# Fitting a helical minibinder to a cyclic nucleotide-binding protein

The chemical problem at this site is how to cover a largely helical surface of methionine, valine and leucine side chains while accommodating the acids and arginines among them. The target is a cyclic nucleotide-binding protein from the Terrabacteria group, possibly a single domain of it, and the binder has 89 residues. All structures and binding outcomes here are computed predictions, and none comes from an assay.

Target sequence: MANLDMFHNDPSLRALKAGEVVFSAGDQGDAMYVVVEGSVDIILPDGTVVATVAPGGIFGEMAIVDGRERSATATAKEASKVAPINTRRFTYLVQNTPFFAIEVMRTMAERLRTMDAKGIGPV

Starting binder: MSKEKKKEKKRLKKELIKIFKMLFKAYAEKFKAMKSGGGGKSYDFDFKEFEDAFEKFLEKFENEEDLEDFLDFVEEFIELFAKLDEIEQ

Predicted complex (target, then binder):
């Protein structure tokens, strides 16, 4: 889980209403997000909710790492605040705050485990 | 397993490798800068050789090997970098 203290007073915090879409599957994007308040649902194109991201958690990280379009839709489940982190800021955080990169890796590993539990496992 | 889900799984594993390389490079640069000033031990670890070994290891998971072995390795890596971060304090 990302350390919320560094994002508590982030001037780029973005307030979201319940139901507000942060990005949709198929969108081009160059930012990931940290949830500071509230929660965000991650929804696959088939409507499956694969994660609900709580404060301290991250989402949208794949666009940073490979620059491809969004593979899922991110929607605020309740009134929320998120901190956007574009590619430049991500690179800076990895270089200066290694725990941030560790939390991103943990999130990606958990996403792999979730995908495996939903029938993606070995054949 | 659907073709799309299998493709996404491979994509995610490749991206973990990218983040691992970035993190390892960041630590190496930090320690190299600190030791250069003191004339101590070199932290110029051979990242290419380690990187090649790590990529080869992860190719096993692209061939549908046990996901738990992959996650165990990621956790060991996380512990290593947590220890290195403590040294910086």
């Amino acid at each position: 889980m990302a350390n919320l203290d560094m994002f508590h007073n982030d001037p780029s915090l973005r307030a979201l209403k319940a139901g507000e879409v942060v990005f949709s599957a198929g969108d081009q994007g160059d930012a990931m997000y940290v949830v500071v308040e509230g929660s965000v649902d991650i929804i696959l194109p088939d409507g499956t909710v694969v994660a609900t991201v709580a404060p301290g958690g991250i989402f949208g990280e794949m666009a940073i790492v490979d620059g491809r379009e969004r593979s899922a839709t991110a929607t605020a489940k309740e009134a929320s605040k998120v901190a956007p982190i574009n590619t430049r800021r991500f690179t800076y955080l990895v270089q200066n705050t290694p725990f941030f990169a560790i939390e991103v890796m943990r999130t990606m590993a958990e996403r792999l485990r979730t995908m495996d539990a939903k029938g993606i496992g070995p054949v | 397993m659907s073709k799309e889900k299998k493709k996404e799984k491979k994509r995610l594993k490749k991206e973990l490798i990218k983040i691992f390389k970035m993190l390892f490079k960041a630590y190496a640069e930090k320690f190299k800068a600190m030791k250069s000033g003191g004339g101590g031990k070199s932290y110029d670890f051979d990242f290419k050789e380690f990187e090649d070994a790590f990529e080869k290891f992860l190719e096993k998971f692209e061939n549908e090997e046990d996901l738990e072995d992959f996650l165990d390795f990621v956790e060991e890596f996380i512990e290593l970098f947590a220890k290195l971060d403590e040294i910086e304090q």

In the starting model, binder helix 1 runs from target I120 past M62 and V65 to P98, while helix 3 lies along target residues I102 to D116. Each mutant is compared with the parent sequence, meaning the best binder so far.

## 1. E15→F

Binder E15, in helix 1, lies against target M62, V65 and D66, close to the like charge of the last. As a result of E15→F, predicted affinity increases, and this mutant becomes the parent sequence.

The ring packs against target E61, I64, V65, F90, V104 and M108. Filling this mostly nonpolar hollow probably helps, and removing an acid from beside D66 may contribute.

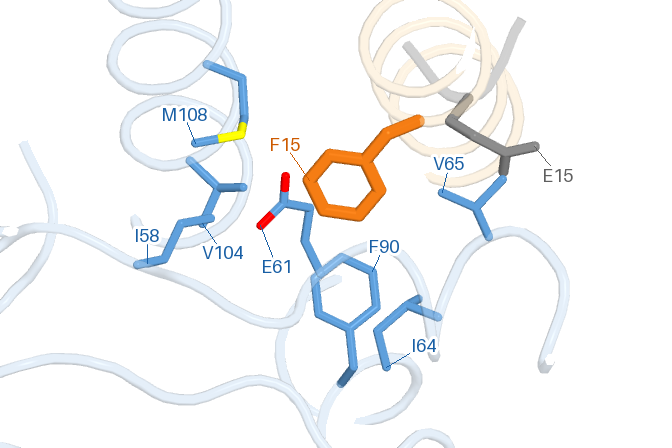
E15→F with target I58, E61, I64, V65, F90, V104 and M108, showing the old side chain in gray, the new in orange and target residues in blue. Dashes in these pictures mark polar contacts in a single prediction; only those that persist from model to model count as bonds in the text.

## 2. K14→R

Neighboring binder K14 has no persistent contact with the target. Where K14→R is made, predicted affinity is preserved, and the parent sequence stays.

The arginine reaches target V65 and forms a salt bridge with D66, while binder E75 pairs with target R113. Such ion pairs may barely repay the cost of shedding water.

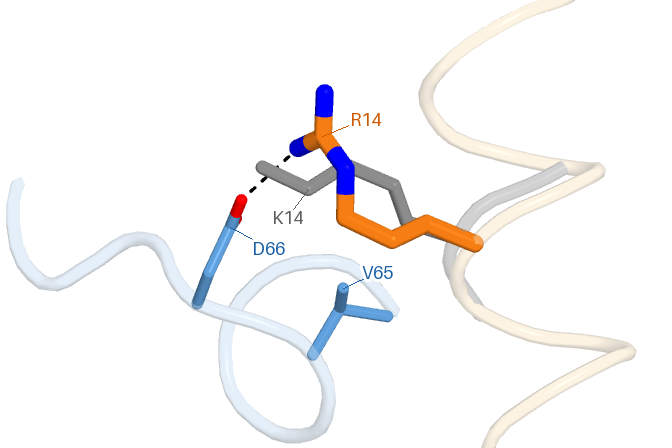
K14→R with target V65 and D66.

## 3. D72→I

Binder D72, in helix 3, only grazes target R113. With D72→I, the modelled interaction is undisturbed, and the mutation is not kept.

The isoleucine finds no lasting partner, so there seems to be little here for a hydrophobic group to cover. Binder E75 again pairs with target R113.

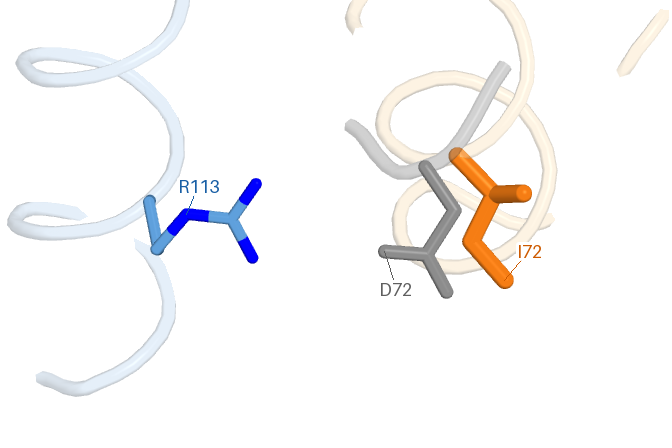
D72→I with target R113.

## 4. E8→A

Binder E8 rests on target M115, near the like charge of target E61. After E8→A, predicted affinity holds, so E8 remains.

The alanine touches target P122, and binder L12 picks up target M108 and P122. Relief of repulsion may be offset by losing the M115 contact.

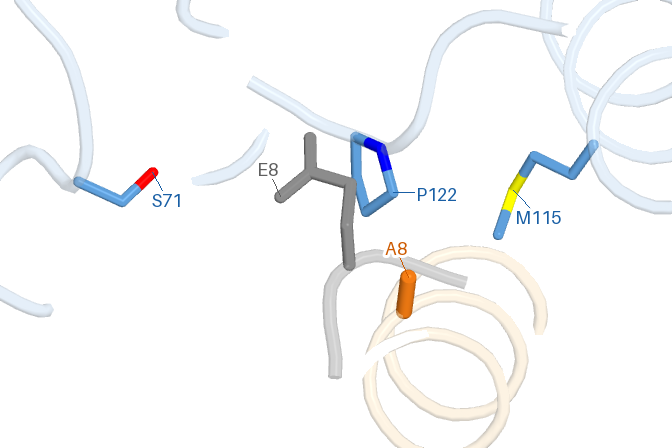
E8→A with target S71, M115 and P122.

## 5. L67→I

Binder L67, in helix 3, packs against target L112 and D116. Where L67→I is made, the binder's expected affinity is preserved, and the leucine stays.

Isoleucine meets the same residues, suggesting that this spot is indifferent to where the side chain branches.

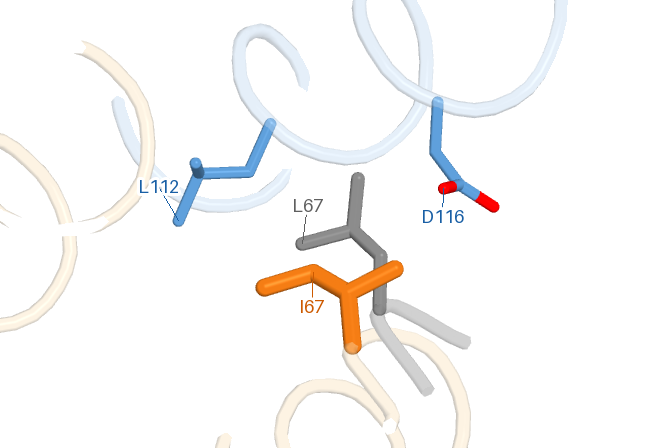
L67→I with target L112 and D116.

## 6. K5→Y and A26→S

In helix 1, binder K5 lies on target M115 and G119, and A26 just brushes target Q95. Under K5→Y and A26→S together, the predicted interaction is undisturbed, and neither is kept.

The tyrosine retains M115 but not G119, and the serine still scarcely reaches Q95. The salt bridge from binder E75 to target R113 reappears, again without evident benefit.

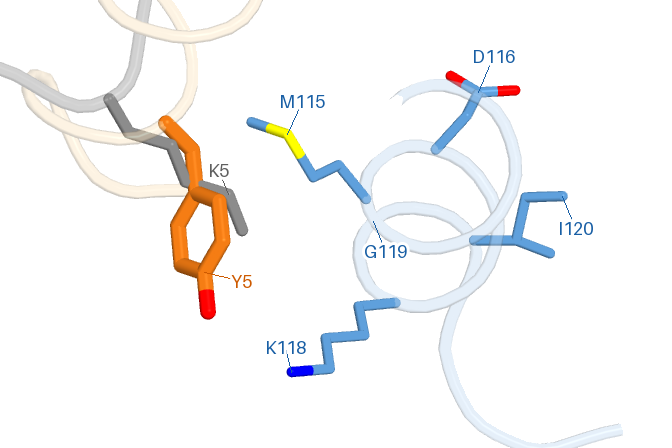
K5→Y with target M115, D116, K118, G119 and I120.

## 7. K5→L

This mutant changes only binder K5, the lysine on target M115 and G119. With K5→L, computed affinity holds, and the parent sequence is unchanged.

Leucine touches target M115 and I120. Lysine, tyrosine and leucine all reach M115, so a stretch of hydrocarbon may be all this contact uses.

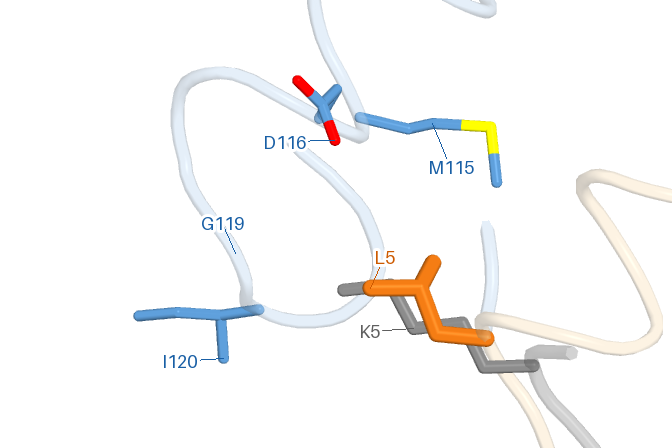
K5→L with target M115, D116, G119 and I120.

## 8. A26→V and F50→L

Binder A26 barely reaches target Q95, and F50, in helix 2, has no steady target contact. Where A26→V and F50→L are made, predicted affinity climbs, and both are carried forward.

The valine now packs against Q95, and binder K9 gains target M115. L50 stays off the interface. Valine may close a small gap, or leucine may adjust the binder's own packing; this pair cannot separate the two.

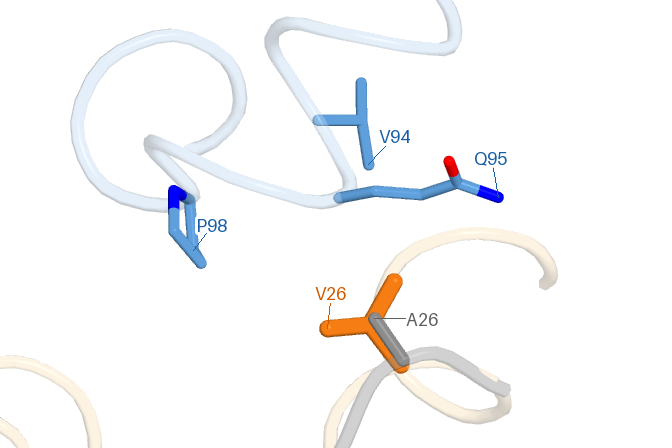
A26→V with target V94, Q95 and P98.

## 9. K14→R

In the current parent sequence, binder K14 lightly touches target V65. With K14→R, the modelled interaction is again undisturbed, and lysine is retained.

Arginine packs more fully on V65, this time with no salt bridge to target D66. That earlier pairing was apparently not a firm feature.

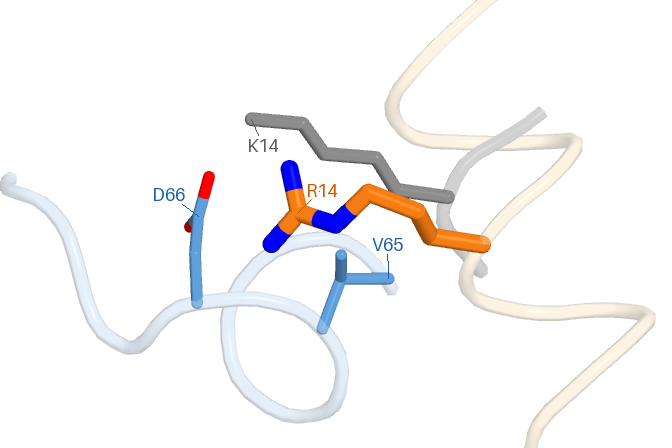
K14→R with target V65 and D66.

## 10. F20→V

Binder F20, in helix 1, packs against target M105. As a result of F20→V, predicted affinity increases, and the valine joins the parent sequence.

Valine touches the same methionine, so the contacts do not explain the gain. Perhaps the smaller side chain lets the helices settle more comfortably.

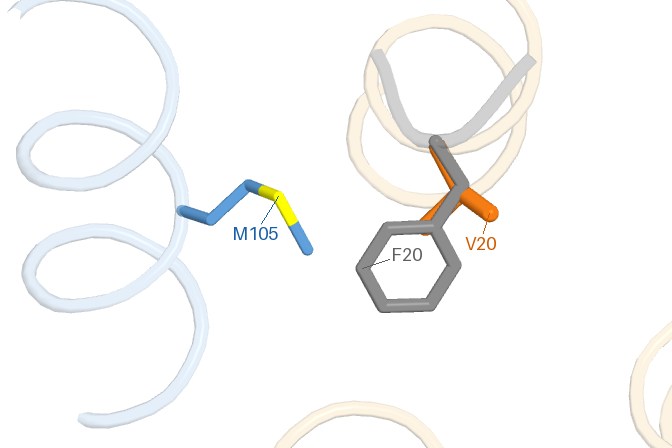
F20→V with target M105.

## 11. K30→R and F81→Y

Binder K30 skims target Q95 and P98, while F81, in helix 3, lies on target I102 and M105. Where K30→R and F81→Y are made, predicted affinity slips, and both are dropped.

R30 remains marginal. Y81 keeps I102 but trades M105 for P98, and binder L23 and F77 take up contact with M105. The salt bridges that binder D72 and E75 make to target R113 in the parent sequence disappear. A hydroxyl may suit this nonpolar patch poorly, although neither mutation is tested alone.

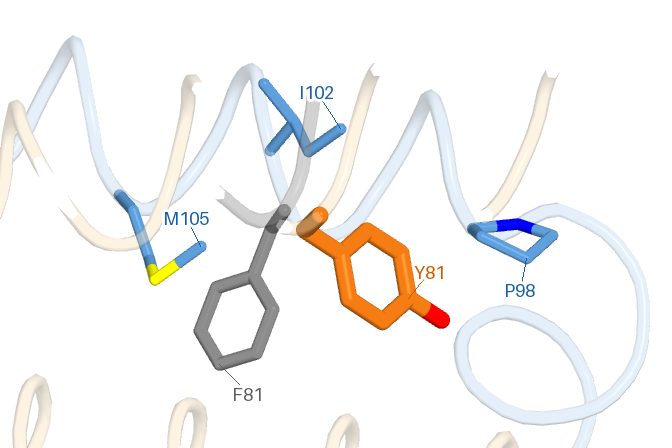
F81→Y with target P98, I102 and M105.

## 12. F15→D and M22→W

Binder F15 fills the hollow lined by target E61, M62, I64, V65, F90, V104 and M108, and M22 covers target F90, T91 and V94. With F15→D and M22→W, the predicted interaction is undisturbed overall, and the parent sequence stays.

The aspartate touches only target V65 and D66, approaching a like charge, while tryptophan keeps the methionine's partners. Binder E4 and E8 reach target D46 and L44, binder R11 hydrogen-bonds to the backbone of target E69, and binder F81 loses target M105.

The larger ring or the shifted contacts may compensate for the vacated hollow. Either way, F15 is not indispensable in this setting, which tempers the reading of the first mutant.

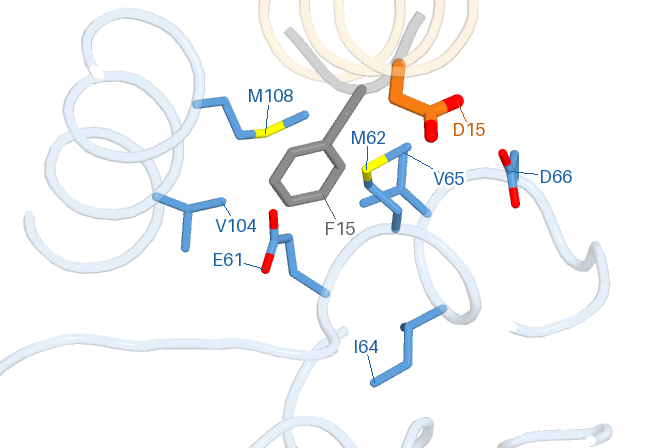
F15→D with target E61, M62, I64, V65, D66, V104 and M108.

## 13. K9→F and L12→I

Binder K9 packs on target L112 and M115 and forms a salt bridge with D116; binder L12 touches target E61, M62, R111 and L112. Due to K9→F and L12→I, the predicted interaction is reinforced, and both enter the parent sequence.

F9 only grazes L112 and M115, and I12 exchanges E61 and M62 for M108. Binder E8 now pairs with target R111, K14 packs on target V65, and F15 reaches target I58, while binder D72 loses its bridge to target R113. Helix 1 may be seated better, but neither mutation can be credited separately.

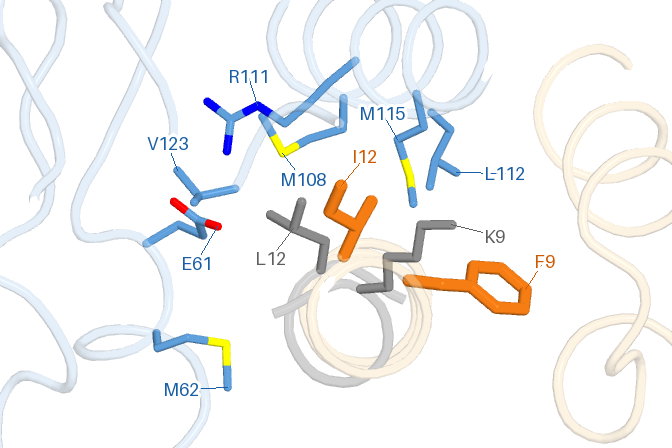
L12→I and K9→F with target E61, M62, M108, R111, L112, M115 and V123.

## 14. E4→R and K5→R

Binder E4 brushes target L44, and K5 rests on target M115. After E4→R and K5→R, expected affinity holds, and neither is retained.

R4 makes only glancing contact with target T48 and V50, and R5 stays on M115. Neither forms a salt bridge, which may be why the added positive charge achieves little.

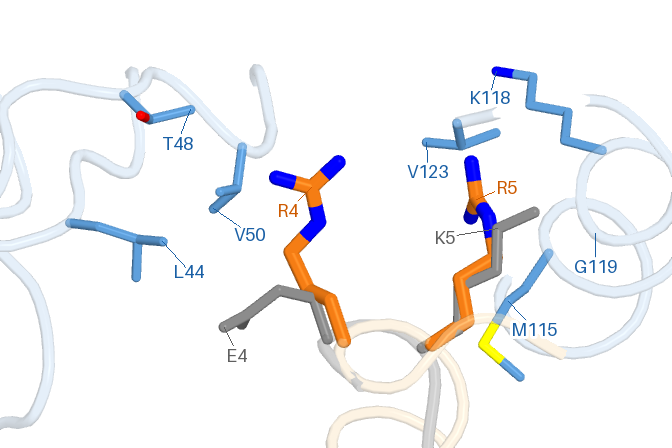
K5→R and E4→R with target L44, T48, V50, M115, K118, G119 and V123.

## 15. K18→L

Binder K18, in helix 1, packs against target I64. Where K18→L is made, predicted affinity is preserved, and the lysine stays.

Leucine touches both I64 and V65 of the target. The lysine's aliphatic stem probably already supplies most of the useful cover.

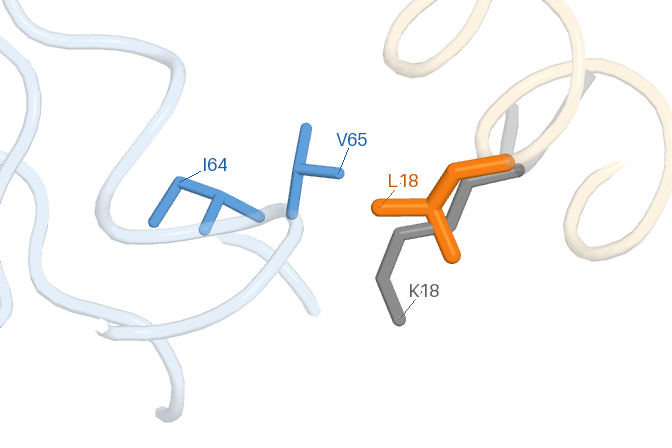
K18→L with target I64 and V65.

## 16. K14→R and D85→F

Binder K14 now lies on target V65, and D85, in helix 3, barely meets target P98 and I102. Due to K14→R and D85→F, the predicted interaction is severely undermined, and both are discarded.

F85 packs on target P98 and F99, but R14 has no steady contact, and binder R11, F15 and I19 lose target M62, I58 and V104, respectively. Since K14→R alone was neutral in earlier parent sequences, suspicion falls on the new ring, which may pull the binder out of register.

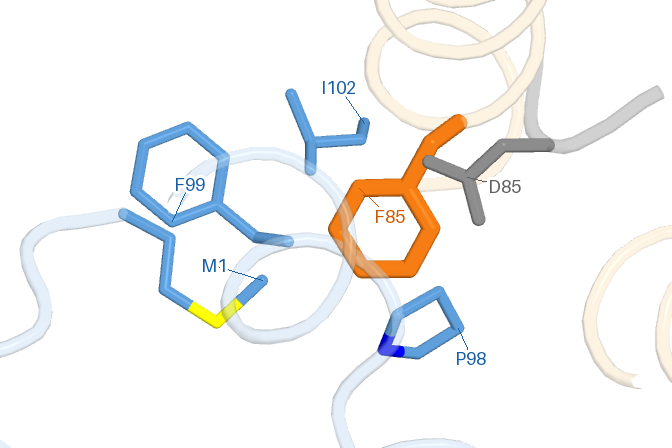
D85→F with target M1, P98, F99 and I102.

## 17. K18→L and D85→F

Binder K18 lies on target I64, and D85 sits at the fringe of target P98 and I102. As a result of K18→L and D85→F, predicted affinity decreases, and the parent sequence stands.

L18 touches target I64 and V65, just as it did alone, and F85 packs on P98. Binder L23 and Y27 lose P98, and V20 loses target M105, which binder F77 gains. K18→L was neutral in this same parent sequence, so D85→F is the likely cause, perhaps by displacing helix 1 from P98.

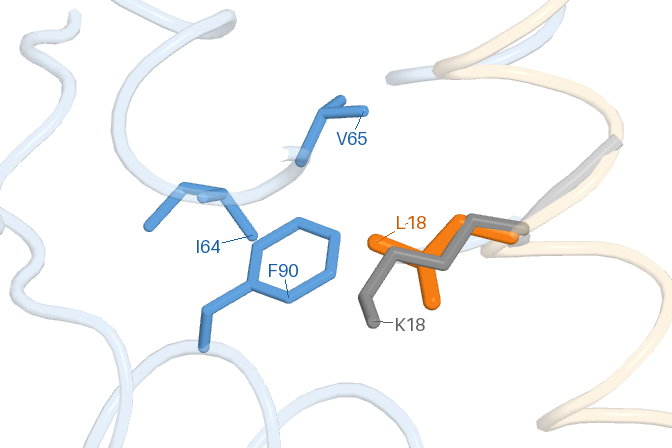
K18→L with target I64, V65 and F90.

## What the target favors

The best design is mutant 13, which carries K9→F, L12→I, E15→F, F20→V, A26→V and F50→L. Its predicted binding is far better than that of the starting binder, and its interface is modelled with confidence.

Final binder: MSKEKKKEFKRIKKFLIKIVKMLFKVYAEKFKAMKSGGGGKSYDFDFKELEDAFEKFLEKFENEEDLEDFLDFVEEFIELFAKLDEIEQ

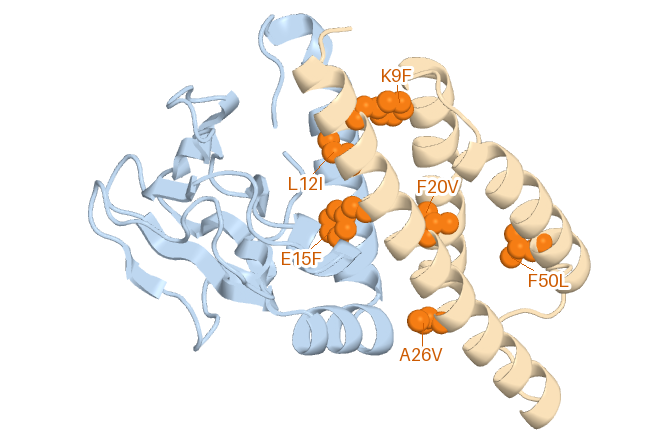
The final complex, with the target in pale blue, the binder in pale orange and side chains that differ from the start as orange spheres.

The predictions favor a continuous nonpolar face on binder helix 1. Phenylalanine suits position 15, among target I58, I64, V65, F90, V104 and M108, although aspartate is tolerated alongside W22. Aliphatic I12, L16 and I19 cover the target helix from V104 to L112, and at position 20 valine is preferred to phenylalanine against target M105. Binder M22, L23, V26 and Y27 extend the face over target F90 to A101. I12 and V26 were each adopted with another mutation, so their individual value is uncertain.

On helix 3, the models favor hydrophobic side chains at 67, 70 and 71 around target L112, with I78 and F81 over target M105. Binder E8 and E75 pair with target R111 and R113, but adding salt bridges does not reliably improve predicted affinity, and the substitutions tried at 4, 5, 14, 18 and 72 bring no clear gain.

The predictions argue against phenylalanine at 85 and, less firmly, tyrosine at 81, which was tried only with R30. Both rings reach target P98 while established contacts are lost elsewhere, so extra bulk at that end of helix 3 is best avoided.